Interviewer: What chemical problem does this site on the RiboL-PSP-HEPN domain-containing protein from Atopobiaceae pose?

Designer: Its helices mix greasy leucines with arginines and aspartates, so a binder must cover hydrophobic surface without stranding charges. The structures here are predicted, and every outcome is computed from them, not measured.

Interviewer: The target sequence is: MQGIKLMTEVQEWPPYEVRQSMQRLDDLECLVQSLLEQRESCNDDVVSNLAKLLVIRCSGHLEVTSSSCILCFIERHSESVVSDYARSQYKKWQNPNPDNLKRILSSISNVASGAFLSYMANGKDTIDLSAEIGSMVKERGRIAHGDNDNVTPRRALQFYRATLQVSDWFIDYFKPSGDADNSLCKEY

The starting minibinder, 67 residues long, is: MSELSDGERKEIIEMMKKILKDYLRHPPDSSEDDPDERRVFKRFMDSLRKYYGDEGALPELFDLIER

Structure prediction before any mutation:
Amino acid sequence: MQGIKLMTEVQEWPPYEVRQSMQRLDDLECLVQSLLEQRESCNDDVVSNLAKLLVIRCSGHLEVTSSSCILCFIERHSESVVSDYARSQYKKWQNPNPDNLKRILSSISNVASGAFLSYMANGKDTIDLSAEIGSMVKERGRIAHGDNDNVTPRRALQFYRATLQVSDWFIDYFKPSGDADNSLCKEY
Amino acid sequence: MSELSDGERKEIIEMMKKILKDYLRHPPDSSEDDPDERRVFKRFMDSLRKYYGDEGALPELFDLIER
């Protein structure tokens, strides 16, 4: 817990599930990065399978981050019966490609989906975050079906960096007293 | 030809052990099993065992995961 936050620091943020998912993702990324730097000393099959695992965890992290942040936001602004219903429905239909994330955000408000689209268009170093996340989720699907493809550790690390940028947007946008909360006052 | 120092090799093995232990520490209350991730993890495990099965203390972790 950082000591500079004042009136808004009552709750742990990001949510526990997001923090656990981030730790697991970071541990895996560190190993992939280390093996990429030592590639001639490591077996190609081990490195390839690890890169595939990183892609799957990136997709899972984005799914956990988006759903947890949105559900916490809903819980802050609704009675428990409403938030319990939202929680029961949300997890069953999320595949974290950009179109699905936009659709979910639009169901909350056009302000949220608009902010998301603006962020996705302005990725760090002019990265097209929509294209990167779209490709990552497609790659995750191929890996899941056992289609043998050519995901490299370098490509998996690119997906990781894009995943971090998008997950960071959800964490920041939906944090207590963040832009999502403030937009409820501005929609008029 | 190996360019790895003994320290670098040990660090890589420890990182691999950390990933294996993370799989073992799956909390039953906080997440659902992902069958796709479990399958890919098994492929990673099989390749790791095939090419690095004699390295360090990995055999014990392999046995724990497979029970």

Is the binder mutant S47Y+Y51H likely to gain or lose affinity?

Designer: Likely to lose a great deal. In the starting binder's second helix, S47 hydrogen-bonds to target N49 and Y51 rests against target N43. The mutant has no reliable modelled placement, so the cause is unclear.

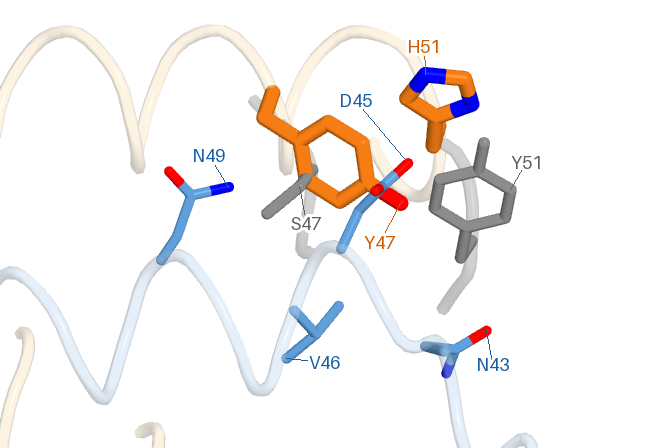
S47Y+Y51H near target N43, D45, V46 and N49, with old side chains gray, new ones orange and target residues blue. Throughout, dashed lines are the polar contacts of just the one model drawn; the text goes by what most predictions agree on, which may be fewer bonds.

Interviewer: How would you categorise E8Q+F44W?

Designer: Affinity-enhancing, by prediction, and it becomes the best design so far. Position 8 only grazes target Q38 either way. In the second helix, F44 lay against target V46 and L50. The larger tryptophan also reaches L31 and N49 and hydrogen-bonds to V46's backbone, which phenylalanine's ring cannot do. That plausibly outweighs the binder's lost S47 hydrogen bond, though neither mutation appears alone.

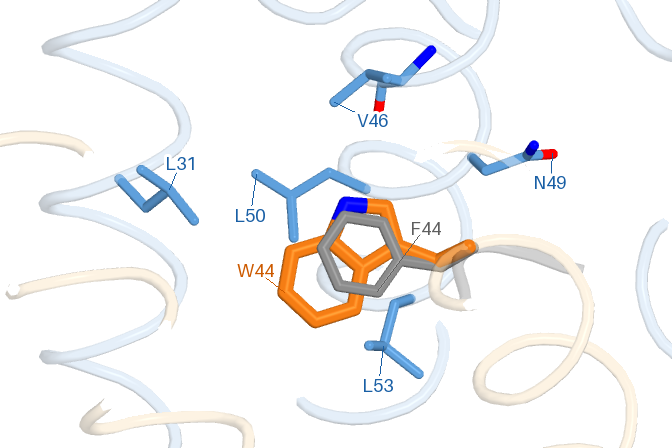
F44W beside target L31, V46, N49, L50 and L53.

Interviewer: After E11Q+S31D+D33G, does it bind more or less avidly?

Designer: More avidly, the model suggests, so these join Q8 and W44 in the best design so far. Position 11 in the first helix and loop positions 31 and 33 make no lasting target contact before or after, and binder M15 loses touch with target C30. The contacts don't explain the gain.

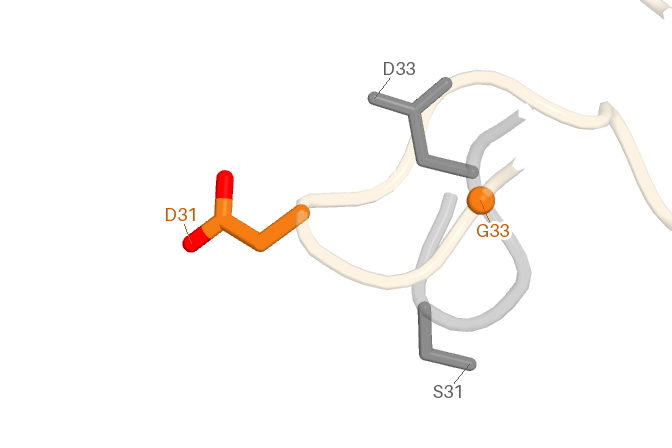
S31D and D33G, with no target residue near enough to draw.

Interviewer: Would M15I+E32I+E37D help or hurt?

Designer: Hurt badly, as predicted, so it is dropped. In the second helix, E37 forms salt bridges with target R24 and R57, while the shorter aspartate keeps only R57. In the first, I15 trades target S34 for D27, and binder M16 and I19 leave target L31. Loop position 32 stays off the interface.

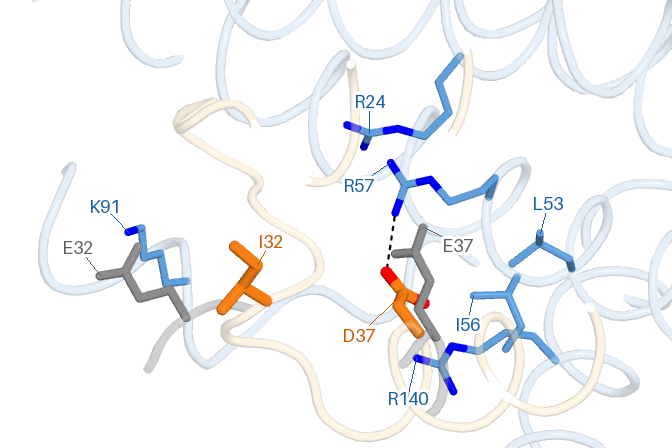
E37D and E32I, shown with target R24, I56 and R57.

Interviewer: Is S2P+M15I likely to gain or lose affinity?

Designer: Likely to lose heavily, despite new hydrogen bonds from binder Y51 and Y52. Position 2 makes no lasting contact. M15 spans target L31 and S34, whereas the shorter, branched isoleucine meets only L31. Lost reach may matter, but the proline could contribute too.

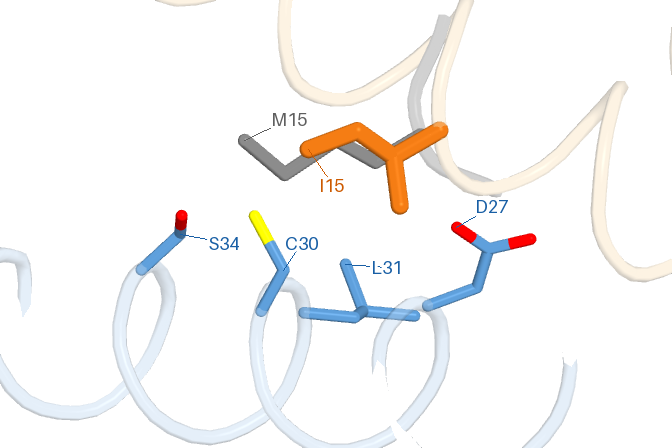
M15I beside target D27, C30, L31 and S34.

Interviewer: Which category fits W44F+Y51R+Y52W?

Designer: Strongly affinity-reducing, in the prediction. Phenylalanine gives up the hydrogen bond to target V46 and the contacts with L31, N49 and L53. Further along that helix, R51 loses tyrosine's hydrogen bond to target N43, and W52 leaves target V46. Any of these could contribute.

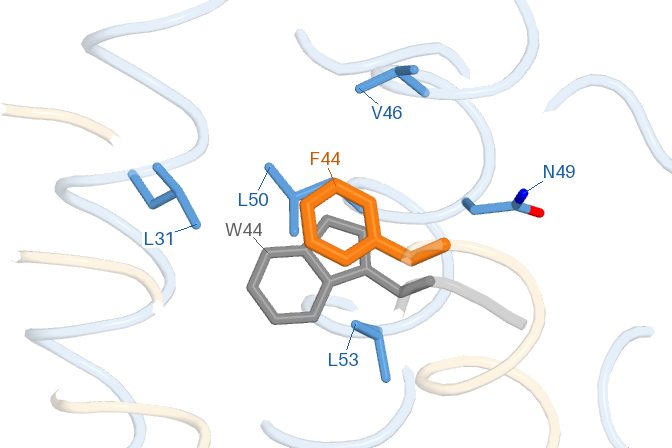
W44F among target L31, V46, N49, L50 and L53.

Interviewer: With E37D+R43L+Y51R, is binding more or less avid?

Designer: Far less avid, the model indicates. Leucine removes a positive charge near target K52, which sounds useful, but makes no lasting contact, nor does R51. D37 loses target R24 and I56, and the binder shifts position.

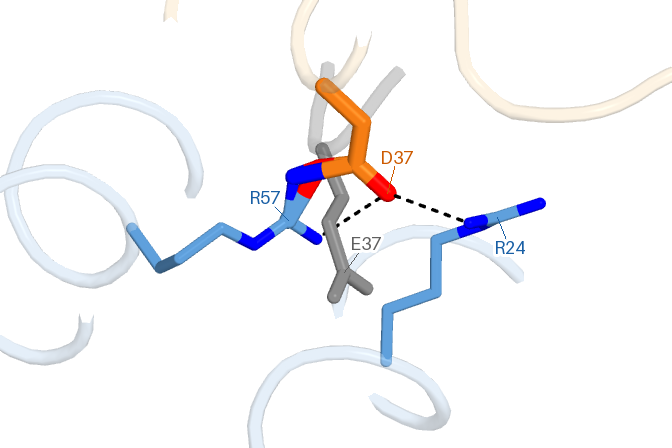
E37D near target R24 and R57, with the old binder overlaid on the new pose.

Interviewer: Would Y51R+Y52W help or hurt?

Designer: It is predicted to hurt greatly, even with W44 retained. R51 gains a salt bridge to target D44 and a hydrogen bond to S41's backbone, but abandons N43. W52 leaves target V46 and merely brushes L35. Exposed polar contacts may be poor compensation for the tyrosines' fit.

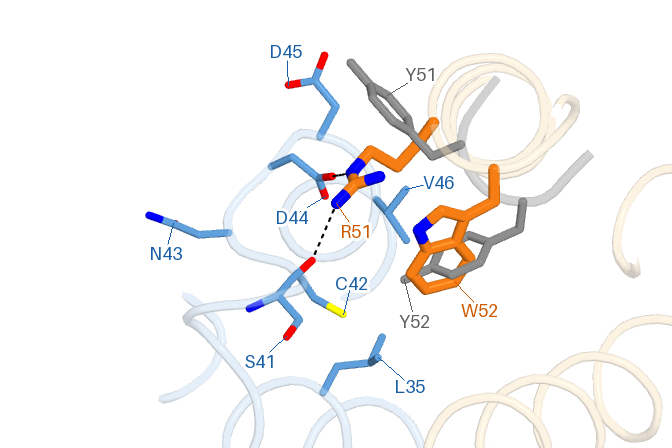
Y51R+Y52W near target L35, S41, N43, D44 and V46.

Interviewer: Should M15L+E37S+Y51F gain or lose affinity?

Designer: It is expected to lose a lot. L15 swaps target S34 for C30. Small, neutral S37 forms neither salt bridge. F51 still lies against target N43, but lacks the hydroxyl to hydrogen-bond with it.

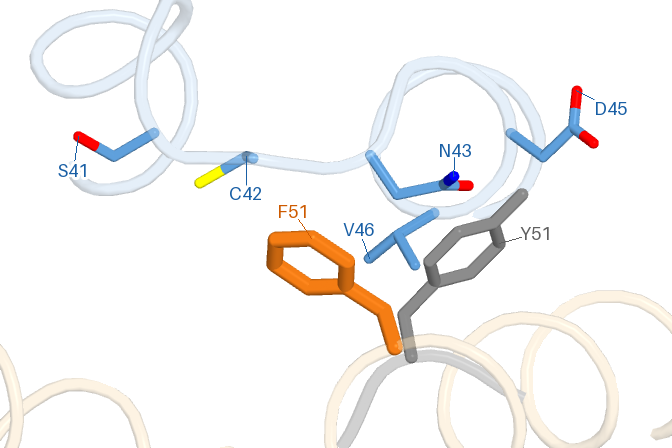
Y51F near target C42, N43 and V46.

Interviewer: How would you classify H26K+E37V+Y52L?

Designer: Sharply affinity-reducing, as modelled. Loop residue H26 had a backbone hydrogen bond with target R24, and Y52 covered target V46. Adding lysine while removing E37's charge could disfavor the arginine patch, but no dependable pose emerges to check that.

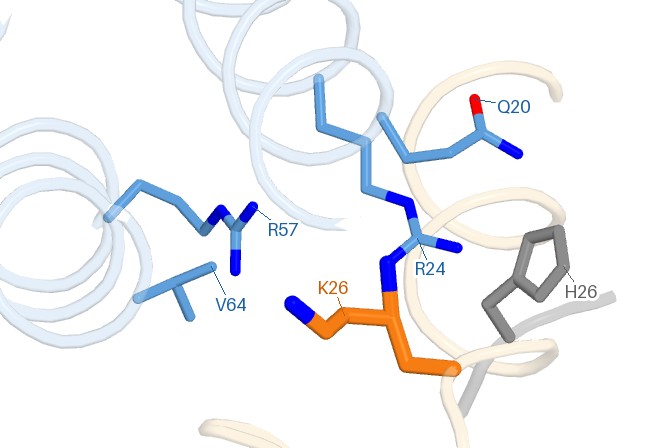
H26K near target Q20, R24 and R57.

Interviewer: Does D36A+E37D+Y52W bind more or less avidly?

Designer: Less avidly, by prediction. Early in the second helix, alanine keeps target A144 but cannot replace D36's salt bridge to R140. D37 again misses target R24, and the binder's W52 and L48 both loosen from target V46.

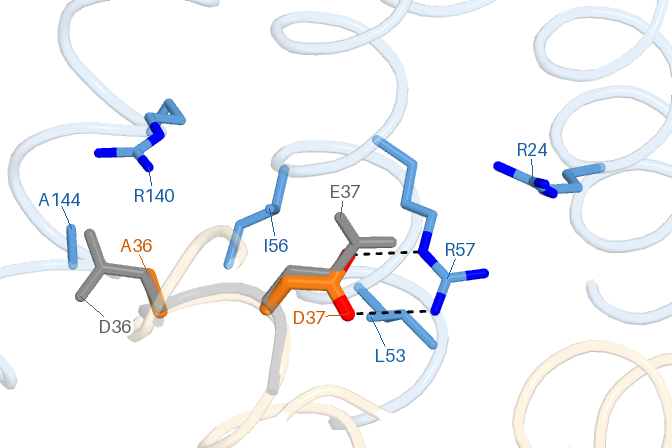
D36A and E37D beside target R24, R57, R140 and A144.

Interviewer: Would R9Y+H26Y+E37Q help or hurt?

Designer: Hurt severely, according to the model. Position 9 stays off the interface, and Y26 loses the backbone hydrogen bond with target R24. Glutamine has glutamate's length and hydrogen-bonds to target R57, but both salt bridges vanish, suggesting that charge matters as well as reach.

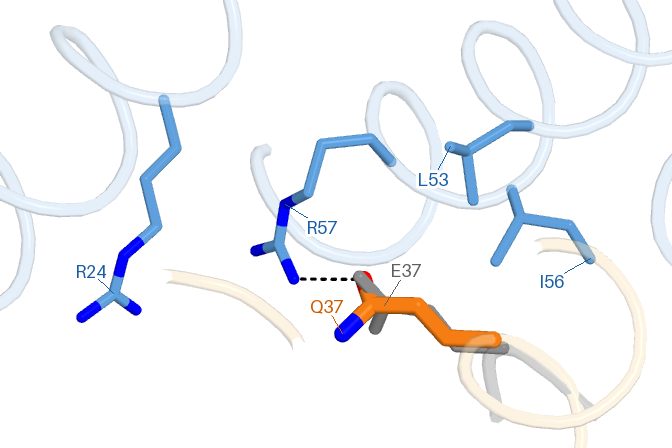
E37Q beside target R24, L53, I56 and R57.

Interviewer: Is W44M+Y52M likely to gain or lose affinity?

Designer: Likely to lose substantially. M44 keeps target N49, L50 and L53 but loses L31 and V46, hydrogen bond included. M52 disengages, the binder moves, and its I19 leaves target D27 and L28. Flexible chains seem poor substitutes for these rings.

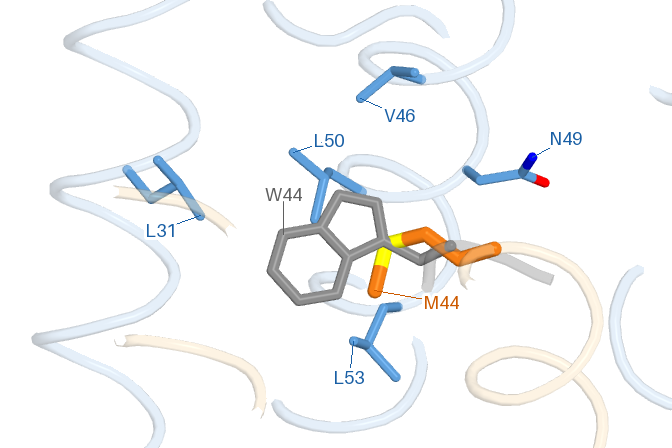
W44M among target L31, V46, N49, L50 and L53.

Interviewer: Where would you place M15L+R43F+S47D?

Designer: Strongly affinity-reducing, as computed. L15 again loses target S34, and F43 only skims target N49. D47 hydrogen-bonds to N49 but brings a negative charge beside target D45, a possible repulsion where serine fitted.

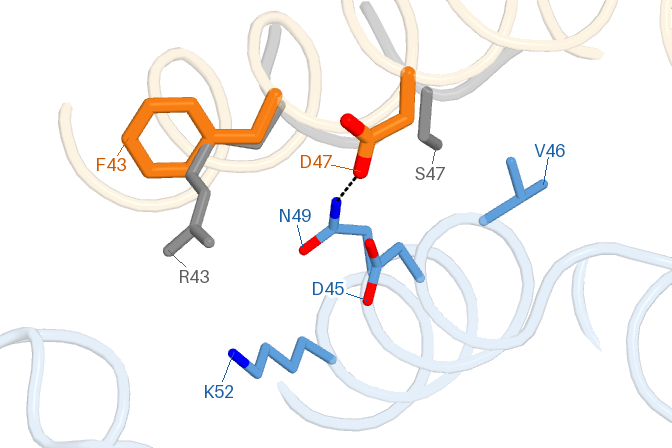
S47D and R43F near target D45, V46, N49 and K52.

Interviewer: After M15I+E37D, is binding more or less avid?

Designer: Much less avid, the prediction says, with no trustworthy placement. Both mutations preserve chemical class but shorten reach, which may cost M15's hold on target S34 and E37's on target R24.

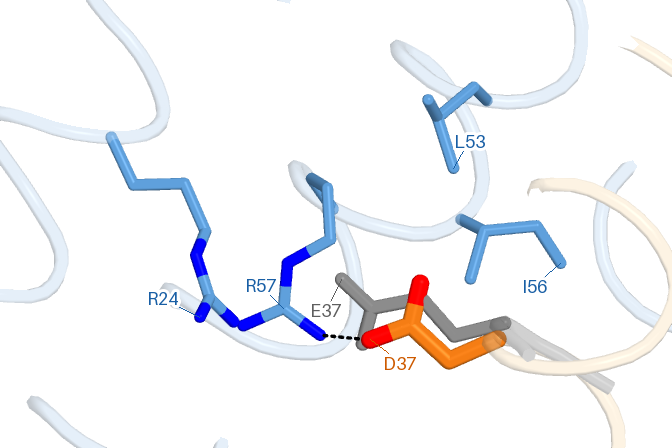
E37D near target R24, L53, I56 and R57.

Interviewer: Would I19S+V40Q+F41A help or hurt?

Designer: It is expected to hurt considerably. Q40 keeps valine's neighbors and adds hydrogen bonds to target N49. But S19, in the first helix, gives up most packing on target D27, L28 and L31, while A41 scarcely reaches target L53. Binder D22 also loses its salt bridge to target R24. Lost hydrophobic cover probably outweighs the polar gains.

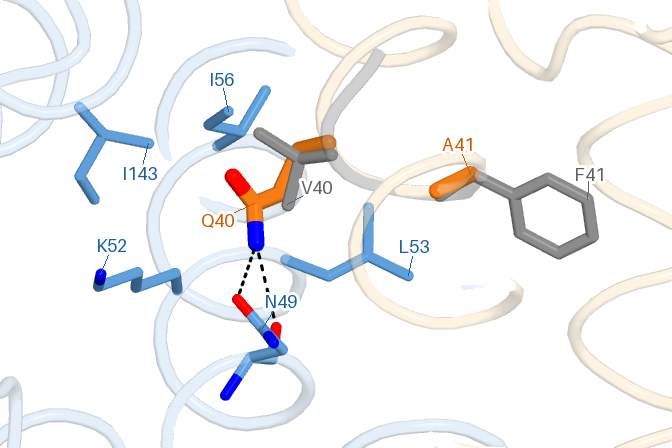
V40Q and F41A beside target N49, K52, L53, I56 and I143.

Interviewer: Is I19T+Y51R likely to gain or lose affinity?

Designer: Likely to lose a great deal. Threonine is smaller and more polar than the isoleucine covering target L28 and L31, and arginine replaces the tyrosine bonded to target N43. Without a credible pose, those explanations remain guesses.

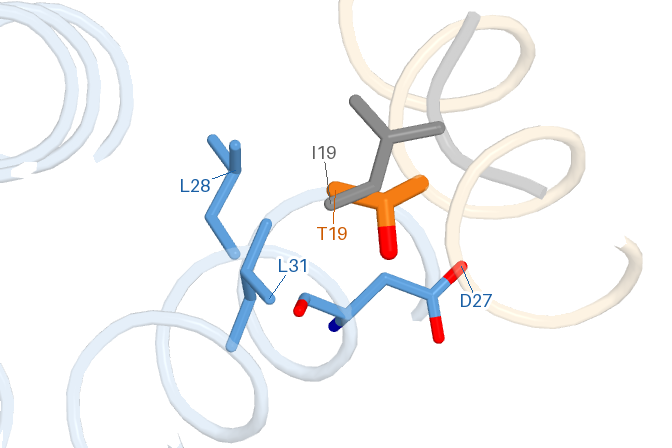
I19T near target D27, L28 and L31, with the mutant overlaid on the earlier design's pose.

Interviewer: Which design comes out best overall?

Designer: The one carrying E8Q+E11Q+S31D+D33G+F44W, with a confidently modelled interface and predicted binding far better than the start's.

Its sequence is: MSELSDGQRKQIIEMMKKILKDYLRHPPDSDEGDPDERRVFKRWMDSLRKYYGDEGALPELFDLIER

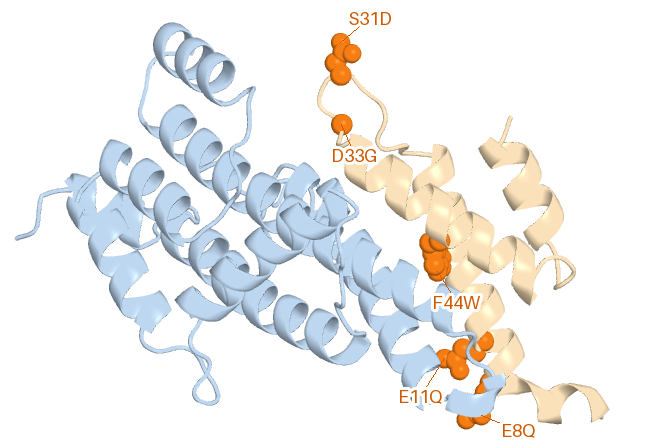
The final complex, with the target pale blue, the binder pale orange and side chains that differ from the start as orange spheres.

Interviewer: What does this target want from a binder?

Designer: The predictions favor a hydrophobic center: binder M15 and I19 over target L31, V40 and F41 over target L53, and W44 spanning both while hydrogen-bonding to target V46's backbone. Around it, they favor a long, negative E37 for target R24 and R57, D36 for target R140, a small neutral S47 beside target D45, and tyrosines 51 and 52 by target N43 and V46.

They disfavor shortening or neutralising E37, shrinking the hydrophobic side chains, and trading the tyrosines away, even for a new salt bridge. Since mutations always come in groups here, each preference for a single position remains an inference.